# Antibody recognition of a PqqD family protein

The target is a PqqD family protein from Parasphingorhabdus sp.

Target sequence: MATLRFGKLNLQRSPVSTDFDNKAYAVADGVSWTETGGDLVLFESKNGAYVGLNPTSSAIWRALIQGCSADEIVEKLVEQFNAETEILNQDVAQFLDQMVSRGLVLEIT

Starting antibody Fv, numbered sequentially along each chain: VH: QVQLQESGPGLVKPSQTLSLTCTVSGYSEETIYRDNWIRQHPGKGLEWIGYIFYNGRTYYNPSLKSRVTISRDTSKNQFSLKLSSVTAADTAVYYCARKEEKIWYWGQGTLVTVSS VL: DVVMTQSPLSLPVTLGQPASISCRSSQSLLFSVDFYELEWFQQRPGQSPRLLIYGALNRASGVPDRFSGSGSGTDFTLKISRVEAEDVGVYYCYQKVTHPRTFGQGTKLEIK

Co-folded model of the target and the binder:
Amino acid sequence: MATLRFGKLNLQRSPVSTDFDNKAYAVADGVSWTETGGDLVLFESKNGAYVGLNPTSSAIWRALIQGCSADEIVEKLVEQFNAETEILNQDVAQFLDQMVSRGLVLEIT
Amino acid sequence: QVQLQESGPGLVKPSQTLSLTCTVSGYSEETIYRDNWIRQHPGKGLEWIGYIFYNGRTYYNPSLKSRVTISRDTSKNQFSLKLSSVTAADTAVYYCARKEEKIWYWGQGTLVTVSS
Amino acid sequence: DVVMTQSPLSLPVTLGQPASISCRSSQSLLFSVDFYELEWFQQRPGQSPRLLIYGALNRASGVPDRFSGSGSGTDFTLKISRVEAEDVGVYYCYQKVTHPRTFGQGTKLEIK
């Protein structure tokens, strides 16, 4: 399960979170999704896997499919939540890293 | 307290390039923001022209894409609009506006008239 | 492009009475639960626009509590509980779910 944690994370920011400017992300082929009670469930057809997203991860995913950059996603999260920008940068970076490592999202240079 | 002020010619001839500068003054702790250009034709509503994101990435209204350039000079705290090949249809009040986290700062607007 | 449709386009209101402005989008503006990528702006005569509501539901800093936003999905409403003389102007909804950013046509509020 992909999960973001707000207010719990280490206050030290990830050194790589500011590098979002140089990276783009796209949903991988063979990934589909459906809404379930306001949350998303992803289906990855290659492995037949289901991945449930919590509310925050679902918001990040919705912004990704609308073509938002990671910077834009952080801005949208900052607008909604009272967490510090550095924490939200780290959360988005961790989410994207997990999605890329699972083959659900592709990093595009 | 961020303040924005538009500057540039109020009259531009058809086929020329409309060029406006927005000067940003004051201080904000916010590091993520969008610097917008928005216009309003006489007696009409608001039209988004585009913005430049804090990291330099630009986004333009497709209806104007081939004619519009937005740029930034961080050393002068300025961002600029260039709109090429103008016609009378480009006559409008032009606003610069900065969108921060939960705050919009707007310039006072400047009327640009395109006329021979 | 996301089309934003406001109604009514002209709204005469008696001073002290409520006012309601509708905005409908051509696609969902959902970002997260109870947070939609929709904003409401007020433009008083001769002035620049001013943010009233963000996230469809949240009053911006310094905005009087007689203003409120509601709605979900594609249907949104701005309400003024008791119209004051200073509320005269044009009101715009604005979507920021995707590019290009788009405004509604505007609703002109007048005191009759």

Every structure, and every gain, loss or tie in binding, is computed rather than measured.

## 1. Light-chain F31->V

The prediction for light-chain F31->V is that binding is sharply down. In CDR-L1, the phenylalanine rests against target A59, K76 and L77, with a backbone hydrogen bond to target R62. The valine variant cannot be placed reliably, suggesting that the large ring anchors the antibody.

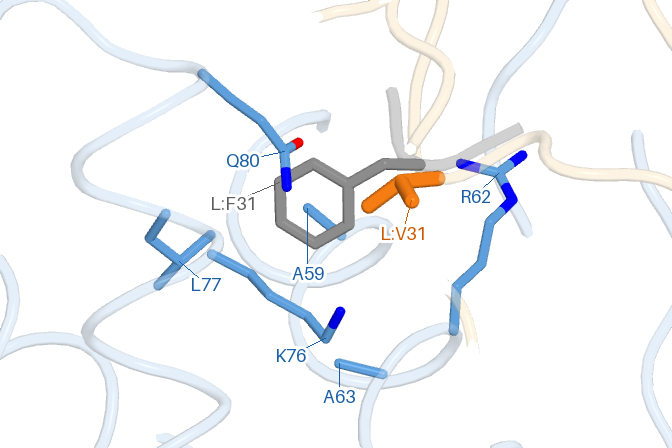
Light-chain F31->V beside target A59, R62, K76 and L77, with the old side chain gray, the new one orange and the target blue. Dashes in these pictures mark polar contacts in a single prediction; the text follows the consensus of the predictions, so the two can differ.

## 2. Heavy-chain K102->R and light-chain L30->I

Computationally, the variant carrying heavy-chain K102->R and light-chain L30->I binds better than the starting design. In CDR-H3, arginine keeps lysine's packing on target E79 but trades a hydrogen bond to target N82 for bonds to the target backbone at E79 and Q80. Isoleucine, like leucine, touches target R62. This comparison cannot apportion the credit, and both replacements enter the working design.

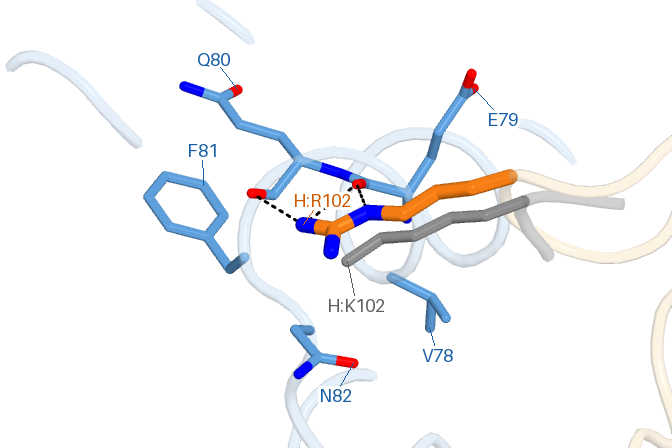
Heavy-chain K102->R with target E79, Q80 and N82.

## 3. Heavy-chain N55->Y

Heavy-chain N55->Y is flagged for a large drop in predicted affinity. The CDR-H2 asparagine only grazes target D21 and D71. Tyrosine lies against both, while neighboring heavy-chain Y54 loses its hold on target D71. A bulky ring may fit poorly between these carboxylates.

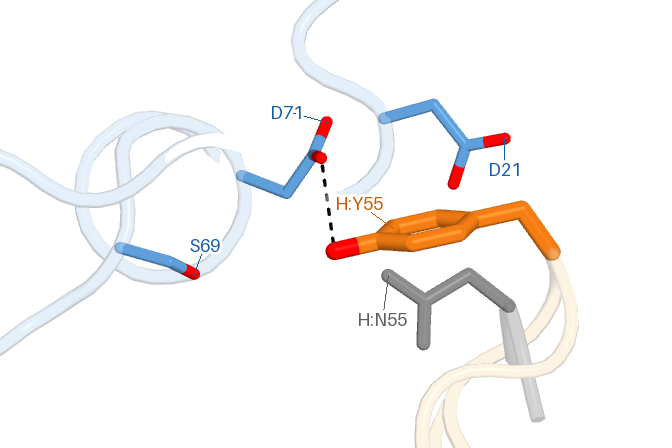
Heavy-chain N55->Y with target D21, S69 and D71.

## 4. Heavy-chain F53->L and light-chain V97->P

Following heavy-chain F53->L and light-chain V97->P, the modelled complex shows greatly impaired binding. The phenylalanine had covered target D71 and E72, while the CDR-L3 valine had brushed target Q66. No dependable binding arrangement emerges for the variant. Losing the ring or constraining the loop with proline could each be responsible.

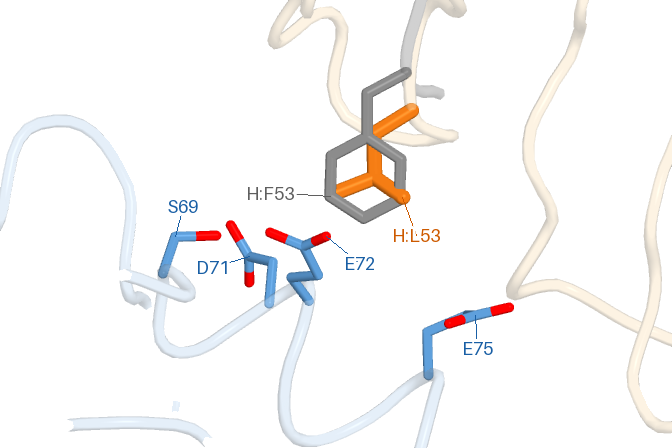
Heavy-chain F53->L with target D71, E72 and E75.

## 5. Heavy-chain Y54->L

The sequence containing heavy-chain Y54->L is predicted to bind more loosely than the working design. Tyrosine both leans on target D71 and hydrogen-bonds to it, whereas leucine makes no lasting contact. Its shorter reach and lack of a polar group plausibly explain the loss.

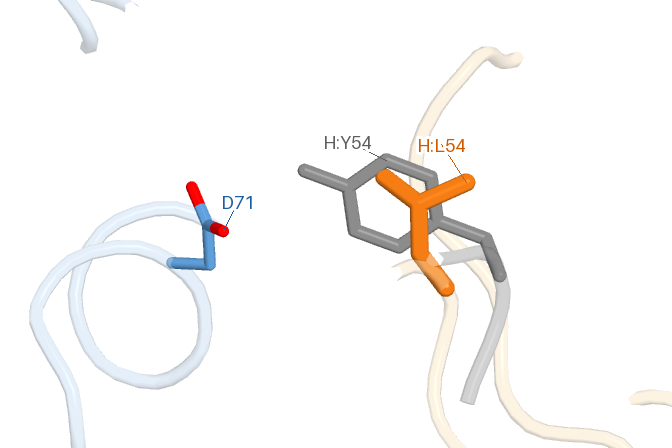
Heavy-chain Y54->L with target D71.

## 6. Heavy-chain R102->E

For heavy-chain R102->E, predicted binding falls steeply. Glutamate still touches target E79 but loses the hydrogen bonds to the target backbone at E79 and Q80. It cannot donate to those carbonyls, and its negative charge probably repels the target's nearby carboxylate.

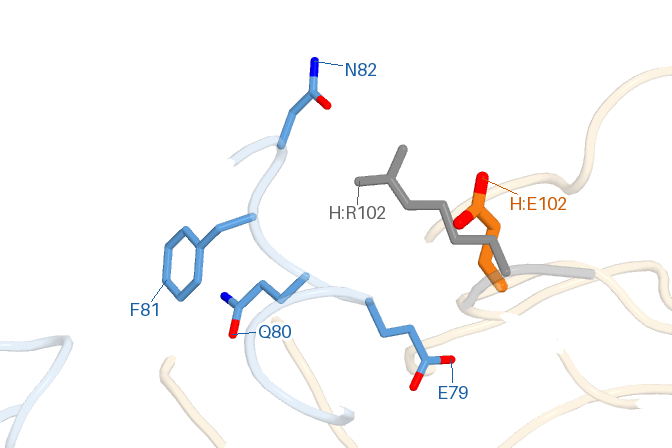
Heavy-chain R102->E with target E79, Q80 and N82.

## 7. Heavy-chain R102->N

In the calculations, heavy-chain R102->N binds comparably to the working design. Asparagine retains the packing and the backbone hydrogen bond at target E79, though not the bond to target Q80. A well-placed neutral donor apparently suffices, so positive charge seems optional here. Arginine stays.

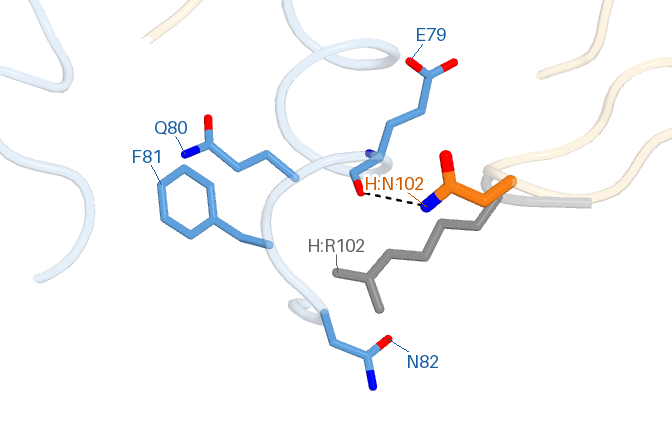
Heavy-chain R102->N with target E79 and Q80.

## 8. Heavy-chain Y54->N and light-chain F35->L

Together, heavy-chain Y54->N and light-chain F35->L register a large fall in predicted affinity. Asparagine loses tyrosine's contact with target D71. In CDR-L1, leucine reaches target Q80 but no longer target E79. Hydrogen bonds from heavy-chain R102 and light-chain S32 to target Q80 also disappear. Removing either ring may contribute.

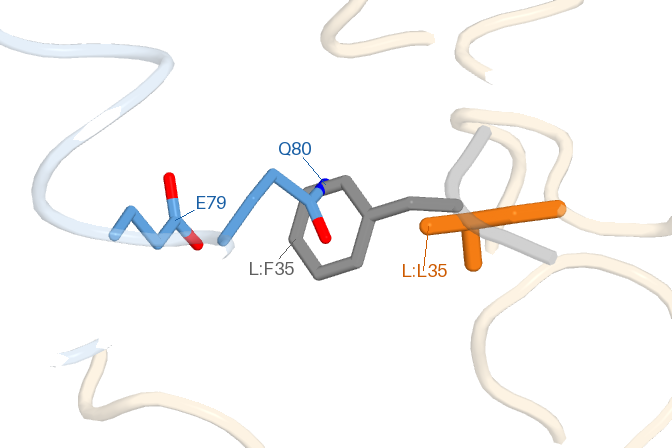
Light-chain F35->L with target E79 and Q80.

## 9. Heavy-chain E101->V

After heavy-chain E101->V, the complex shows improved predicted binding. The CDR-H3 glutamate had rested on target V78, and valine contacts both V78 and E79. A nonpolar side chain likely suits the target's valine better while removing negative charge near an acidic helix. Heavy-chain Y54 lets go of target D71, so that contact appears dispensable in this setting. Valine joins the working design.

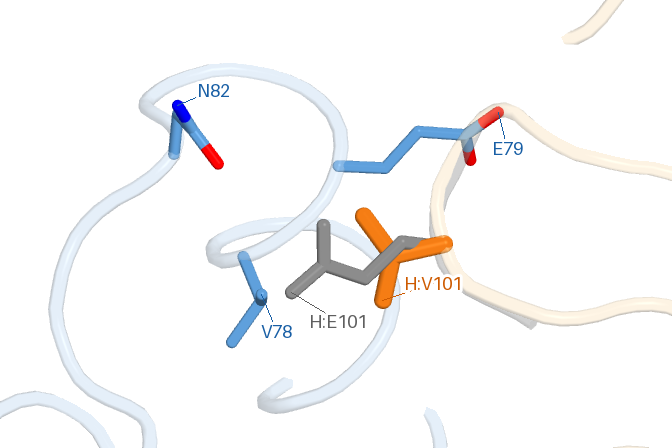
Heavy-chain E101->V with target V78, E79 and N82.

## 10. Heavy-chain R102->K

With heavy-chain R102->K, the antibody is expected to grip the target more loosely. Lysine touches target E79 and hydrogen-bonds to target N82, but gives up arginine's bonds to the target backbone. Since charge is unchanged, donor geometry is the likelier cause, consistent with asparagine's tie. This reversal also suggests that arginine contributed to the gain in variant 2.

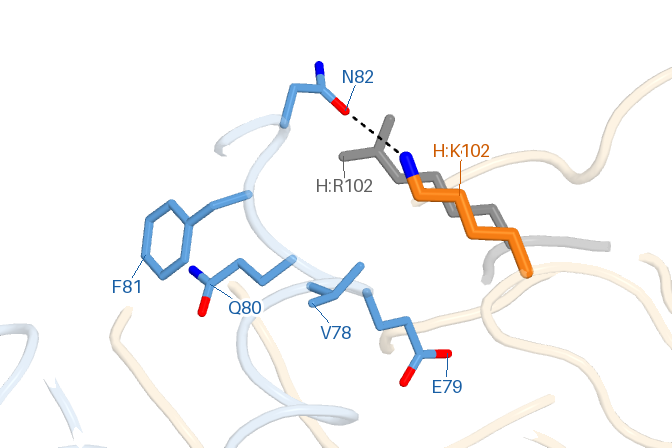
Heavy-chain R102->K with target E79, Q80 and N82.

## 11. Heavy-chain I32->K and light-chain F31->D

With heavy-chain I32->K and light-chain F31->D, computed binding is far weaker. The CDR-H1 isoleucine had packed against target E75 and T85, and the phenylalanine against target A59, A63, K76 and L77. The variant settles into no trustworthy pose. Charging either nonpolar contact could be costly, and their effects cannot be separated.

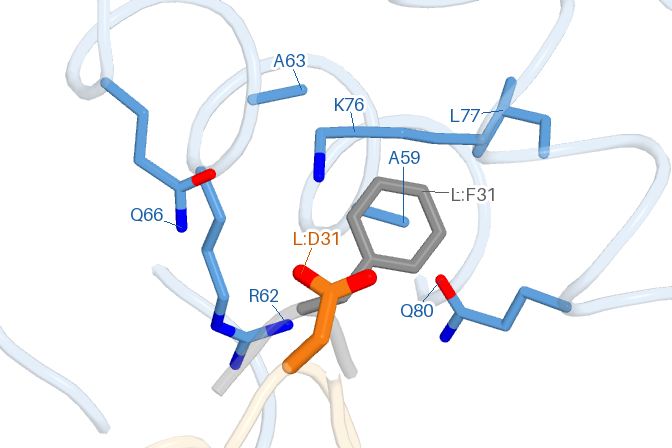
Light-chain F31->D with target A59, A63, K76 and L77.

## 12. Light-chain F35->Y

Computationally, light-chain F35->Y performs about as well as the working design. Tyrosine preserves the ring's contacts with target E79 and Q80 and adds a hydrogen bond to E79. That bond may merely repay the cost of stripping water from its partners. Phenylalanine is kept.

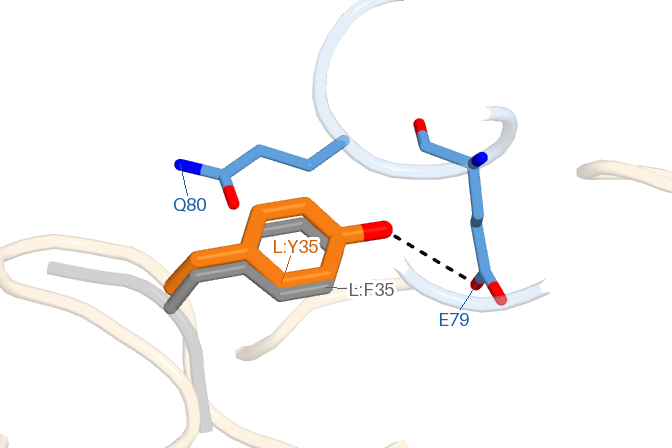
Light-chain F35->Y with target E79 and Q80.

## 13. Light-chain E37->Q

Predicted affinity is essentially flat for light-chain E37->Q. The glutamate forms a salt bridge with target K76 but sits near the like-charged target E79. Glutamine keeps the packing on K76 and hydrogen-bonds to it. Lost attraction and relieved repulsion may cancel, and glutamate remains.

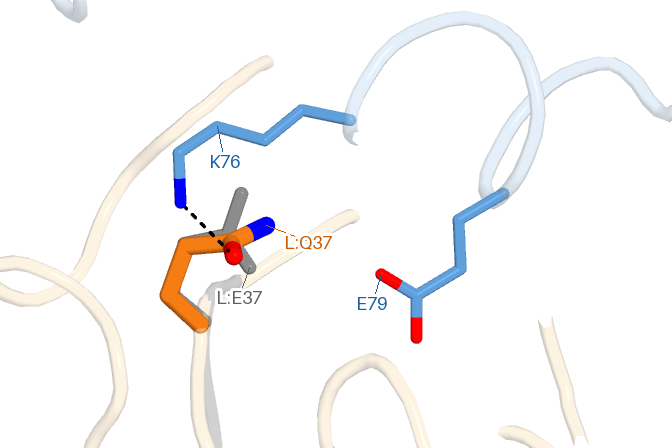
Light-chain E37->Q with target K76 and E79.

## 14. Light-chain S32->E

Following light-chain S32->E, modelled binding is severely impaired. Serine hydrogen-bonds to target Q80. Glutamate does too, and also presses against target P55, A59 and Q80, while light-chain V33 loses contact with target G38. Despite the added packing, a larger, charged side chain probably sits badly against the nonpolar proline and alanine.

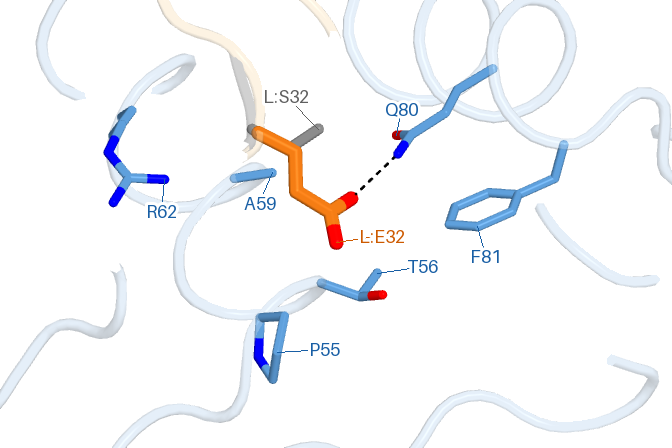
Light-chain S32->E with target P55, A59 and Q80.

## 15. Light-chain F31->V

Light-chain F31->V, now made in the current working design, is predicted to bind far more loosely. This time the complex can be placed. The backbone hydrogen bond to target R62 survives, but packing against target A59, A63, K76 and L77 vanishes, pointing to the ring as the important part.

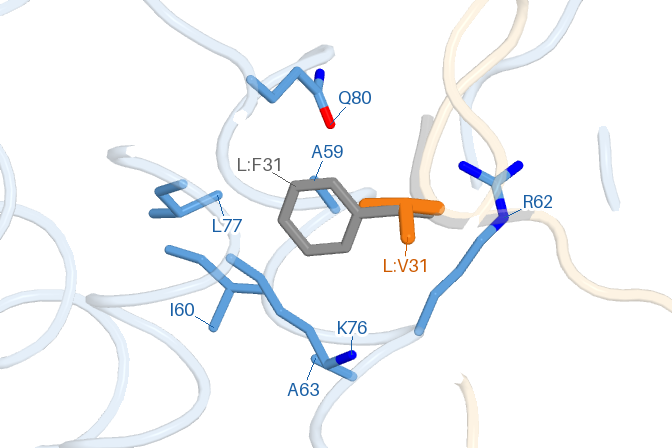
Light-chain F31->V with target A59, R62, A63, K76 and L77.

## 16. Heavy-chain R34->S

For heavy-chain R34->S, predicted binding is up. The CDR-H1 arginine forms salt bridges with target E72 and E75, whereas serine has no persistent contact. Other heavy-chain residues step in: Y51 hydrogen-bonds to target E72, Y59 hydrogen-bonds to target S69, and K99 pairs with target E75. Removing a bulky side chain may let these neighbors engage. Serine is carried forward.

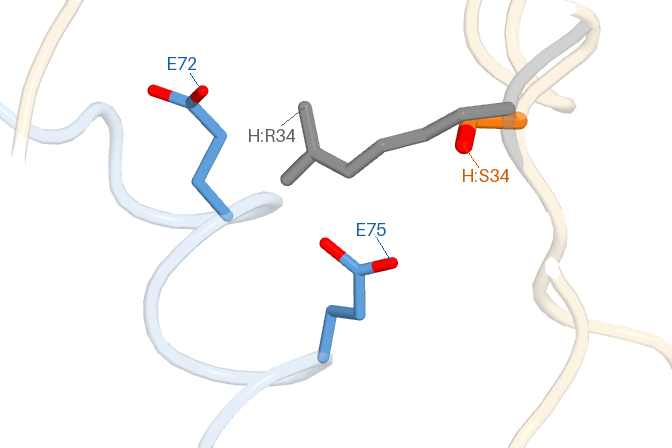
Heavy-chain R34->S with target E72 and E75.

## The resulting design

The best design combines heavy-chain R34->S, E101->V and K102->R with light-chain L30->I. It is predicted to bind far better than the starting antibody, with a confidently modelled interface.

Final sequence: VH: QVQLQESGPGLVKPSQTLSLTCTVSGYSEETIYSDNWIRQHPGKGLEWIGYIFYNGRTYYNPSLKSRVTISRDTSKNQFSLKLSSVTAADTAVYYCARKEVRIWYWGQGTLVTVSS VL: DVVMTQSPLSLPVTLGQPASISCRSSQSLIFSVDFYELEWFQQRPGQSPRLLIYGALNRASGVPDRFSGSGSGTDFTLKISRVEAEDVGVYYCYQKVTHPRTFGQGTKLEIK

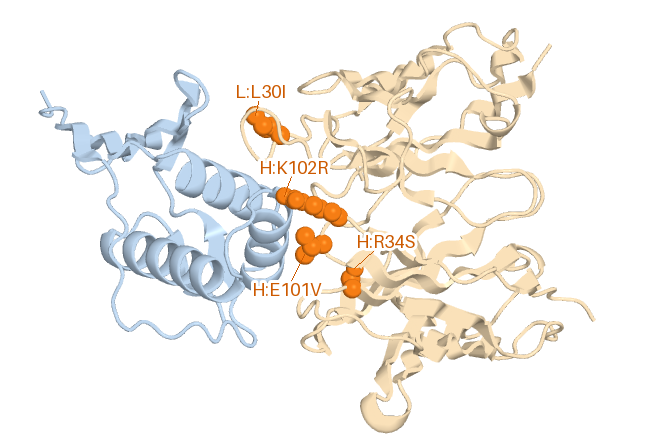
The final complex, with the target pale blue, the antibody pale orange and side chains that differ from the start as orange spheres.

## What this target wants

The predictions favor a large aromatic ring at light-chain 31, against the helical patch of target A59, A63, K76 and L77. Beside it, they favor a small polar residue at light-chain 32 and either phenylalanine or tyrosine at light-chain 35, both positions facing target Q80. Light-chain 37 can meet target K76 with glutamate or glutamine.

On the heavy chain, they favor nonpolar valine at 101 against target V78, and a donor at 102, arginine or asparagine, that reaches the target backbone at E79. Near target D71, tyrosine at 54 and the compact asparagine at 55 are preferred to the alternatives tried. Heavy-chain I32 and F53 remain in the interface, though neither was changed alone.

The modelled interface pairs target E72, E75 and E79 with heavy-chain K99 and light-chain K96 and R101, yet more salt bridges need not help, since serine outperforms arginine at heavy-chain 34. The predictions argue against shrinking light-chain 31, adding bulk at heavy-chain 55, and placing a carboxylate at light-chain 32 or at heavy-chain 101 or 102.